A helix-borne tyrosine stood out in the modelled binding site on the DUF4214 domain-containing protein from Sphingobium, where it met both CDR2 and CDR3 of a 125-residue nanobody.

Target sequence: MMTTETIVTELYLAFFGRVPDAGGLAYYSEQLKITGSIEQIVQSFLHSEEFRGRYLPVSELGPDHD

Starting nanobody: QVQLQESGGGLVQPGGSLRLSCAASGFTVSDYVMGWFRQAPGKEREFVAASLSSGNVTNYADSVKGRFTISTDNAKNTVYLQMNSLNSGDTAVYYCAALRDPARPWNSAESYDYWGQGTQVTVSS

Predicted complex (target, then binder):
């Protein structure tokens, strides 16, 4: 049985190759409880600097990485 | 033109209390993870506390949990660190920092985008 915390942890592993720290775990778990939406977390992670810097070429991201 | 300015440091007796302030400009504190770090002479900068007030989340280092409280005043765009029951191990320069991306580790100095100049806290024994 997956909790919100377990779901968030699996998303961190999938997108960042690491587990969340306590702050990130608490924040995104609460967002999942409020919205009911894994998709919103996925969109946040896809647009995060950590994910984009890890998996996208620097030229595609541009100089600002925004 | 992001600026973070710490204040409130000073000399305090063991068991005493201090409140540190961090006034921010150039961004809204409620939208960033706001953190406090400290550095004693000859040691690496260590995590103390962090919060994201828009997400109602706080996190503390084990060594300060129960004694320190991080809080924000959104109207003043200011973050506070209330430090109670101070001991000599709390002597350090305290730094305020801001982290834009809450997915990054809140307890790692490398995560933080902006830093203040620091304020000295000295607990005399």
């Amino acid at each position: 049985m997956m909790t919100t915390e377990t779901i968030v942890t699996e998303l961190y592993l999938a997108f960042f190759g690491r587990v969340p720290d306590a702050g990130g775990l608490a924040y995104y778990s609460e967002q999942l409880k409020i919205t009911g939406s894994i998709e919103q977390i996925v969109q946040s992670f896809l647009h995060s600097e950590e994910f984009r810097g890890r998996y996208l070429p620097v030229s595609e991201l541009g100089p600002d990485h925004d | 033109q992001v600026q973070l300015q710490e204040s409130g440091g000073g000399l305090v007796q063991p068991g005493g209390s201090l409140r540190l302030s961090c006034a921010a400009s150039g961004f809204t504190v409620s939208d960033y993870v706001m953190g406090w770090f400290r550095q004693a002479p000859g040691k690496e900068r260590e995590f103390v506390a962090a919060s994201l007030s828009s997400g109602n989340v706080t996190n503390y280092a084990d060594s300060v949990k129960g004694r320190f409280t991080i809080s924000t005043d959104n109207a003043k765009n200011t973050v506070y660190l209330q430090m109670n029951s101070l001991n000599s191990g709390d002597t350090a320069v305290y730094y305020c920092a801001a982290l834009r991306d809450p997915a990054r580790p809140w307890n790692s100095a490398e995560s933080y985008d902006y830093w203040g100049q620091g304020t000295q806290v000295t607990v005399s024994s």

Residues were numbered sequentially along each chain, not by an antibody scheme. That tyrosine, target Y27, lay against binder L52, V57, P102 and W106. All structures and effects came from calculation, and none was measured in the laboratory. Each mutant was compared with the parent sequence, meaning the best design up to that point.

D101L replaced a CDR3 aspartate that only grazed target Y28, S48, E49 and E50. Predicted binding was much weaker, and the mutant could not be placed reliably on the target. Such light contacts did not explain the loss, although the aspartate may have helped to shape the loop.

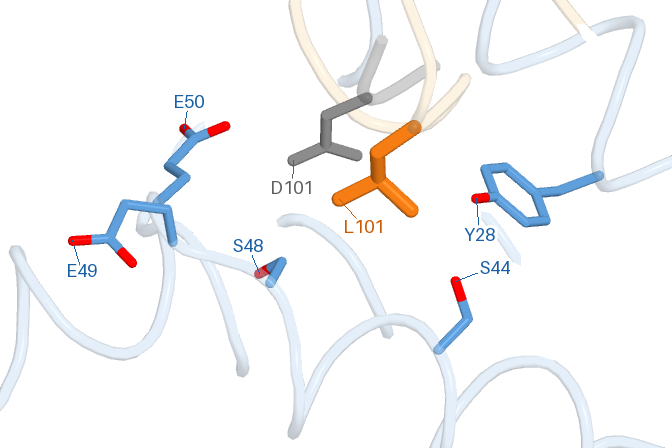
D101L near target Y28, S48, E49 and E50, with the old side chain in gray, the new one in orange and target residues in blue. Throughout, dashed lines are the polar contacts of just the one model drawn; a bond that most other predictions lack is treated as absent in the text.

P105S removed a CDR3 proline that rested on target R18 and D21. The substitution was predicted to be harmful, and the binding mode became uncertain. Proline restricts the backbone, so serine probably loosened the loop.

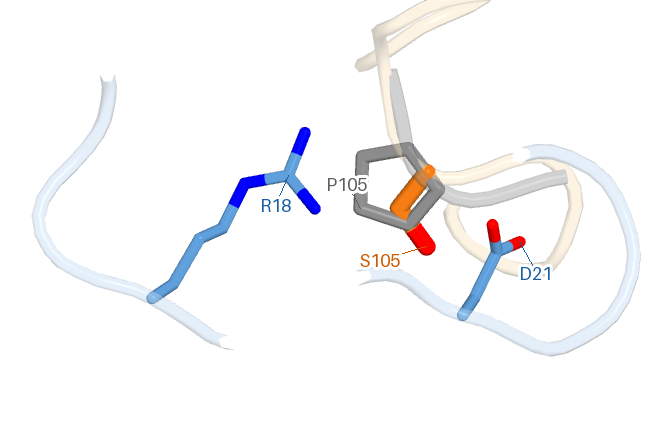
P105S beside target R18 and D21.

W106T altered a CDR3 tryptophan that lay against target D21, G23 and Y27 and made a backbone hydrogen bond to D21. It was predicted to destabilize the complex severely, and no dependable arrangement emerged. Glycine leaves a helix surface open to a broad, flat ring, and threonine was probably too small to cover it.

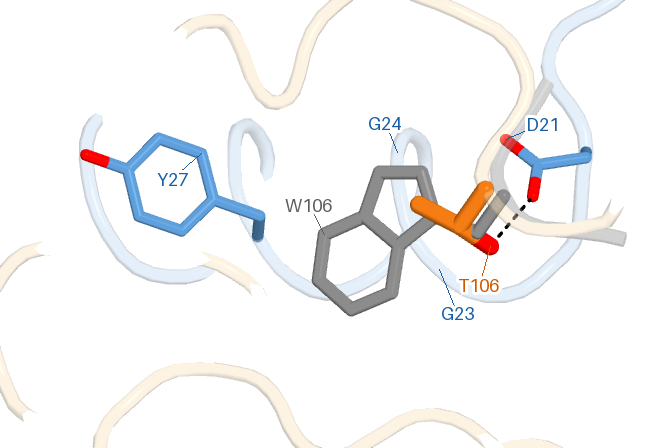
W106T with target D21, G23, G24 and Y27.

In CDR2, N59T changed an asparagine at the fringe of target D21, A22 and G23. Predicted binding was improved, and this mutant became the parent sequence. The threonine only brushed target A22 and G23, so no new contact accounted for the gain. Its preference for extended backbone may have helped.

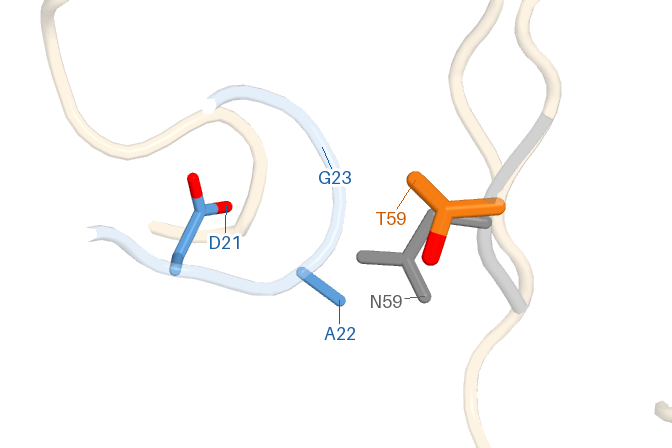
N59T next to target D21, A22 and G23.

A103T modified a CDR3 alanine that nestled among target F16, Y28 and F45, with its backbone hydrogen-bonded to target Y12 and R18. The mutant ranked higher and was carried forward. Threonine kept these interactions and also reached target S48, while binder D101 gained contact with target E49 and a hydrogen bond to the E50 backbone. The slightly larger, partly polar side chain apparently filled this aromatic pocket better.

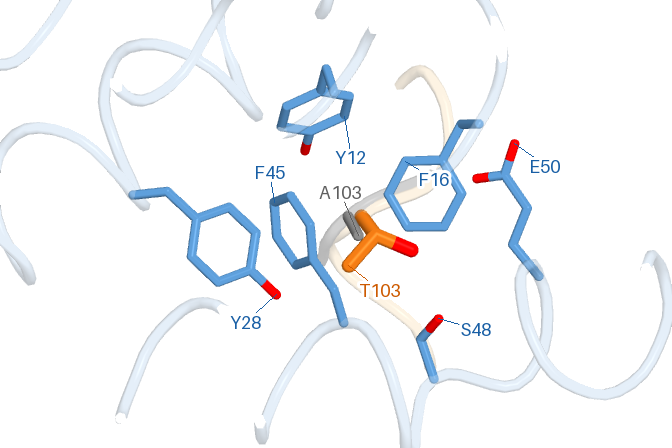
A103T among target Y12, F16, Y28, F45 and S48.

D101K and N107S were introduced together in CDR3. Binder D101 now lay against target S48 and E49 and hydrogen-bonded to the backbone of E49 and E50, despite sharing the charge of E49. Binder N107 touched target D21 and made a backbone hydrogen bond to it. Predicted binding was sharply reduced, with no trustworthy model of the complex. The two effects could not be separated, although lysine cannot accept hydrogen bonds as aspartate does.

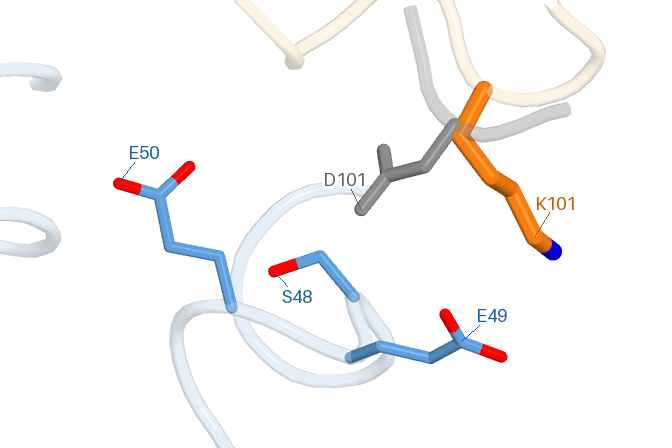
D101K near target S48, E49 and E50.

W106Y put a different aromatic residue in place of the tryptophan, which covered target G23 and Y27 and bonded through its backbone to D21. The mutant ranked far lower, and its position on the target was unresolved. Aromatic character alone thus seemed insufficient without the breadth of the indole.

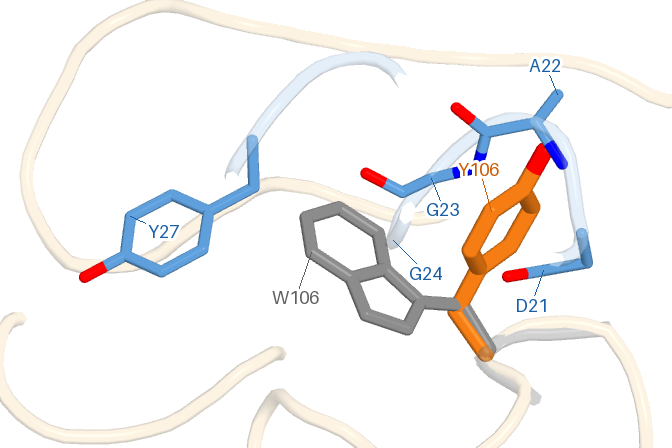
W106Y, laid onto the earlier design's pose, with target D21, G23, G24 and Y27.

D101R replaced the aspartate that contacted target S48 and E49 and bonded to the backbone of E49 and E50. It was predicted to be very harmful, and no convincing bound structure was obtained. Although arginine complemented the nearby glutamates in charge, the results at this position suggested that a short hydrogen-bond acceptor mattered more.

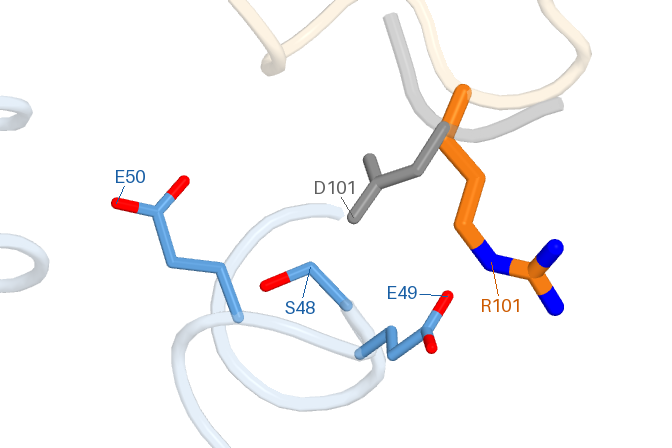
D101R near target S48, E49 and E50.

D113E lengthened a CDR3 aspartate that sat close to the similarly charged target E49. Predicted binding was essentially unchanged, and the parent sequence was retained. The glutamate had no persistent target contact. Binder T59 settled onto target G23, while binder D101 drew away from target S48 and E49, so gains and losses may have cancelled.

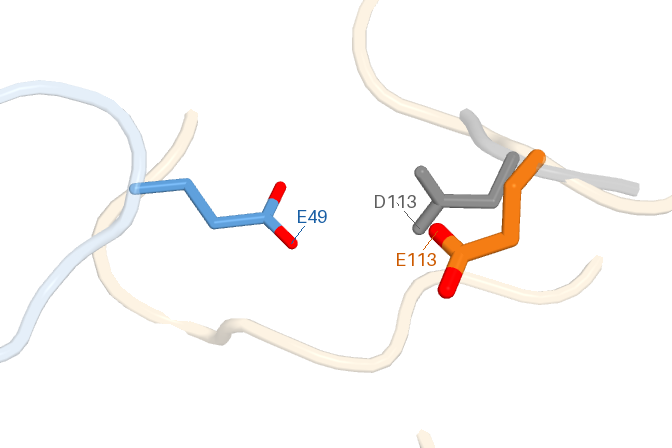
D113E with target E49.

T59Y enlarged the threonine that skimmed target A22 and G23. Predicted binding was far weaker. The tyrosine pressed on both residues, but binder N107 lost its packing against target D21. A bulky ring here probably crowded the neighbouring CDR3 segment.

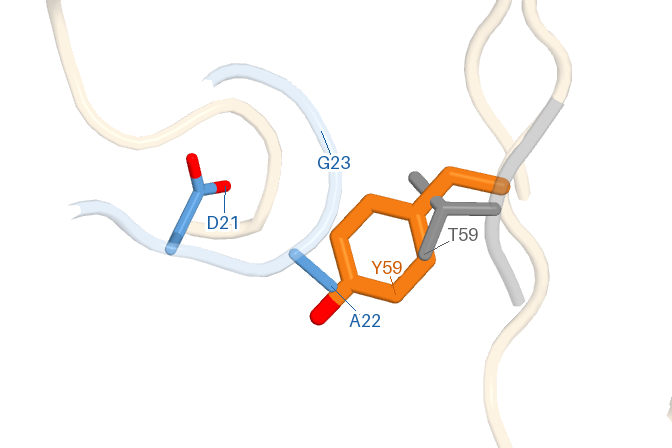
T59Y next to target D21, A22 and G23.

W106V exchanged the tryptophan over target G23 and Y27, with its backbone bond to D21, for a small hydrophobic residue. The complex was predicted to be greatly destabilized and could not be modelled with confidence. Together with threonine and tyrosine, valine pointed to a need for the size and shape of tryptophan.

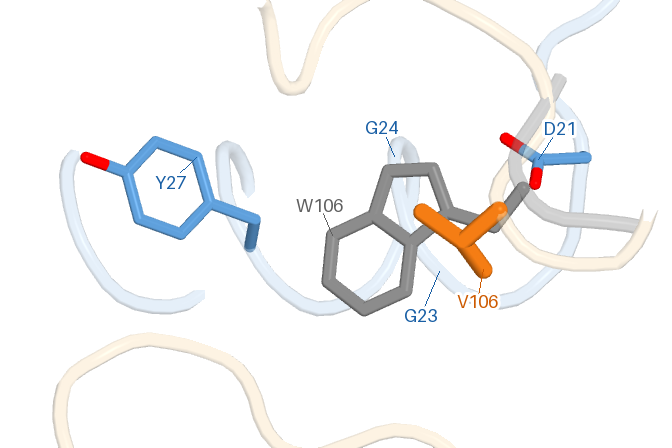
W106V with target D21, G23, G24 and Y27.

P105S was tested again, now alongside T59 and T103, removing the proline that sat on target R18 and D21. The mutant ranked lower. Serine hydrogen-bonded to target R18 and still touched D21, but binder D101 lost its packing against target E49. The new bond apparently did not repay the loss of the rigid ring.

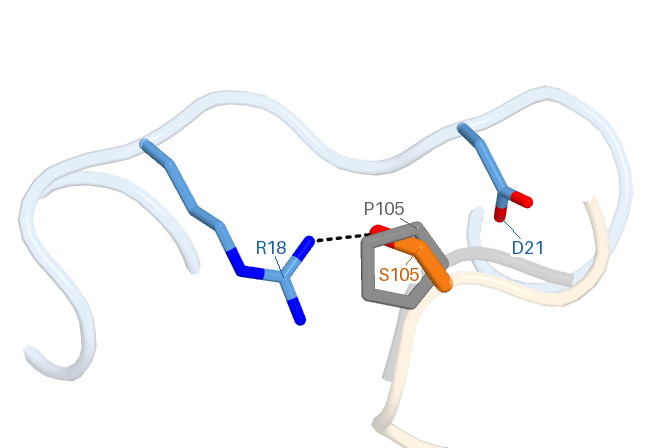
P105S beside target R18 and D21.

V57M lengthened a CDR2 valine that leaned on target A26 and Y27. Predicted binding was greatly reduced. Methionine kept both contacts and extended to target E30, and binder T103 gained contact with target Y12 and a hydrogen bond to Y28. However, binder D101 lost its packing on target E49 and its bond to the E50 backbone. A long, flexible side chain may have suited this helix face poorly.

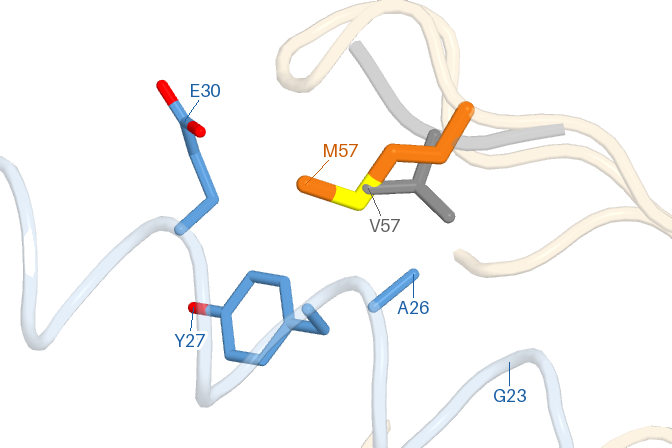
V57M against target A26, Y27 and E30.

R104D reversed the charge of a CDR3 arginine that had only glancing contact with target R18, D21 and E50. It was predicted to be harmless but brought no advantage, and was not kept. The aspartate lay near the like charge of target E50, and binder T103 and D101 shifted contacts as they had with V57M. The positive charge therefore seemed dispensable, and those shifts alone did not explain the V57M penalty.

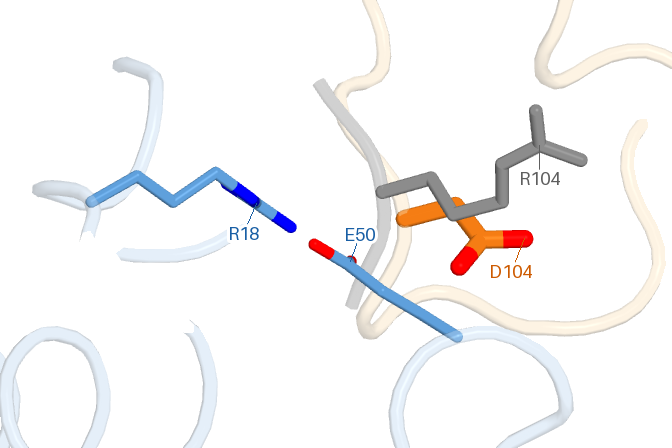
R104D with target R18 and E50.

V57E introduced a charge in place of the valine on target A26 and Y27. This mutant ranked much lower. Glutamate touched the same residues, and binder T103 gained a hydrogen bond to target E50. The likely costs were a carboxylate on a nonpolar patch and, as with methionine, the loss of a compact branched shape.

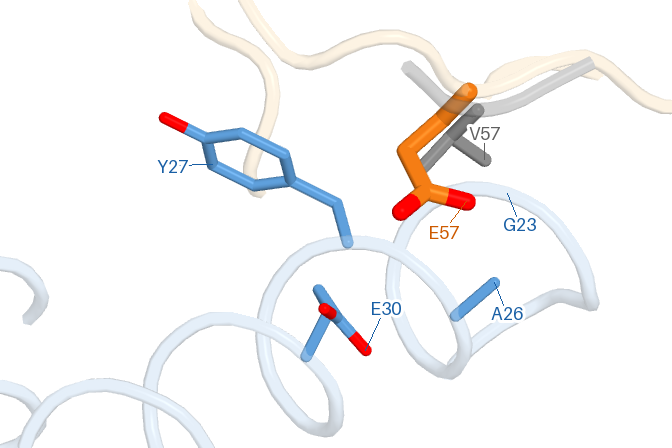
V57E against target A26, Y27 and E30.

N56G and R104S were combined. Binder N56, in CDR2, had no lasting target contact, and binder R104 was peripheral to target R18, D21 and E50. Predicted binding was stronger, and the double mutant became the parent sequence. Glycine stayed clear of the target, and serine remained peripheral. Binder T103 gained packing on target Y12 and a hydrogen bond to Y28, while binder D101 lost its bond to the target E50 backbone. Similar shifts had occurred without benefit, so the contacts did not explain the gain, and neither substitution could be credited alone.

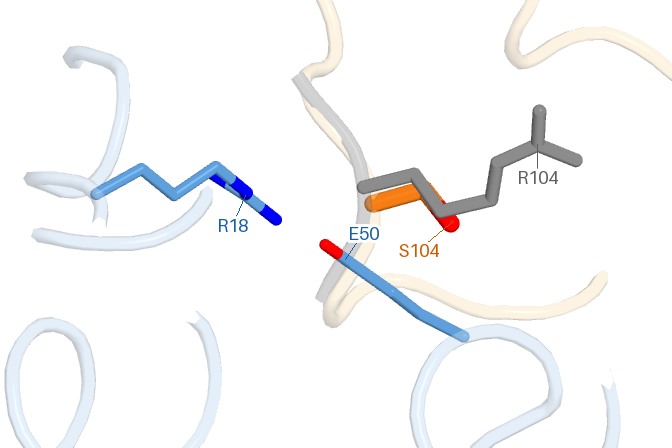
R104S with target R18 and E50.

V57I added a methylene group to the valine on target A26 and Y27. Predicted binding was about the same, and valine was retained. Isoleucine held both contacts, although binder W106 lost touch with target Y27. Unlike methionine and glutamate, it shares the β-branched shape of valine, which probably made it tolerable.

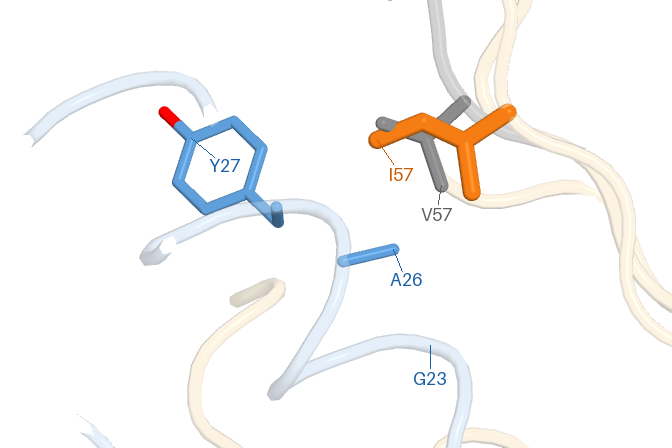
V57I against target G23, A26 and Y27.

E110S removed a charge from a CDR3 position with no consistent target contact. It was predicted to be harmless, without improvement, and was not adopted. Serine also stayed away from the target, as expected of a position outside the interface.

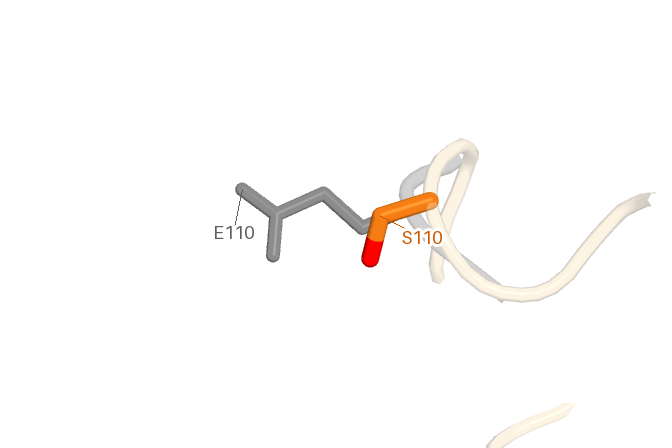
E110S, with no target residue near enough to be drawn.

The best design carried N56G, N59T, A103T and R104S. It ranked far higher than the starting nanobody, and its interface was predicted with confidence.

Final nanobody: QVQLQESGGGLVQPGGSLRLSCAASGFTVSDYVMGWFRQAPGKEREFVAASLSSGGVTTYADSVKGRFTISTDNAKNTVYLQMNSLNSGDTAVYYCAALRDPTSPWNSAESYDYWGQGTQVTVSS

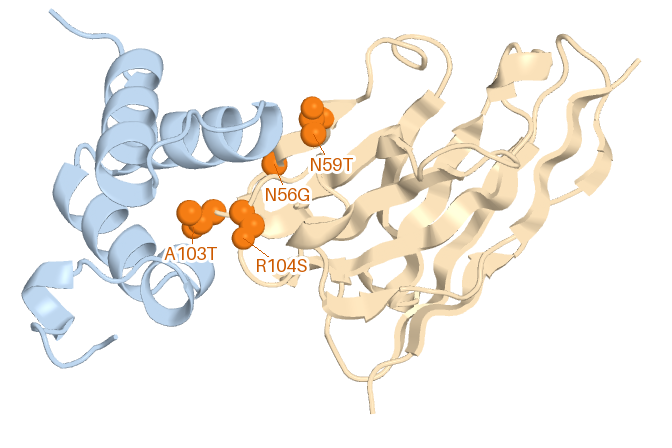
The whole final complex, with the target in pale blue, the binder in pale orange and side chains that differ from the start as orange spheres.

Overall, the predictions favored an interface carried by CDR3. Binder position 103 was best served by threonine, enclosed by target Y12, F16, Y28, F45 and S48, with hydrogen bonds to Y28 and, through its backbone, to Y12 and R18. Position 106 called for tryptophan over target G23 and Y27, position 105 for proline against target R18 and D21, and position 101 for aspartate bonded to the target E49 backbone. The final model also showed binder N107 bonded to target D21, binder L52 and P102 against target Y27, and a salt bridge between binder R100 and target E49, though none of these was tested alone.

In CDR2, the predictions favored a β-branched hydrophobic residue at position 57 and a small threonine at 59. Binder positions 104, 110 and 113 tolerated the changes tried. The substitutions predicted to be worth avoiding were smaller residues at 106, serine at 105, long or charged side chains at 57, a bulky ring at 59, and leucine or a positive charge at 101, however inviting the target's nearby glutamates appeared.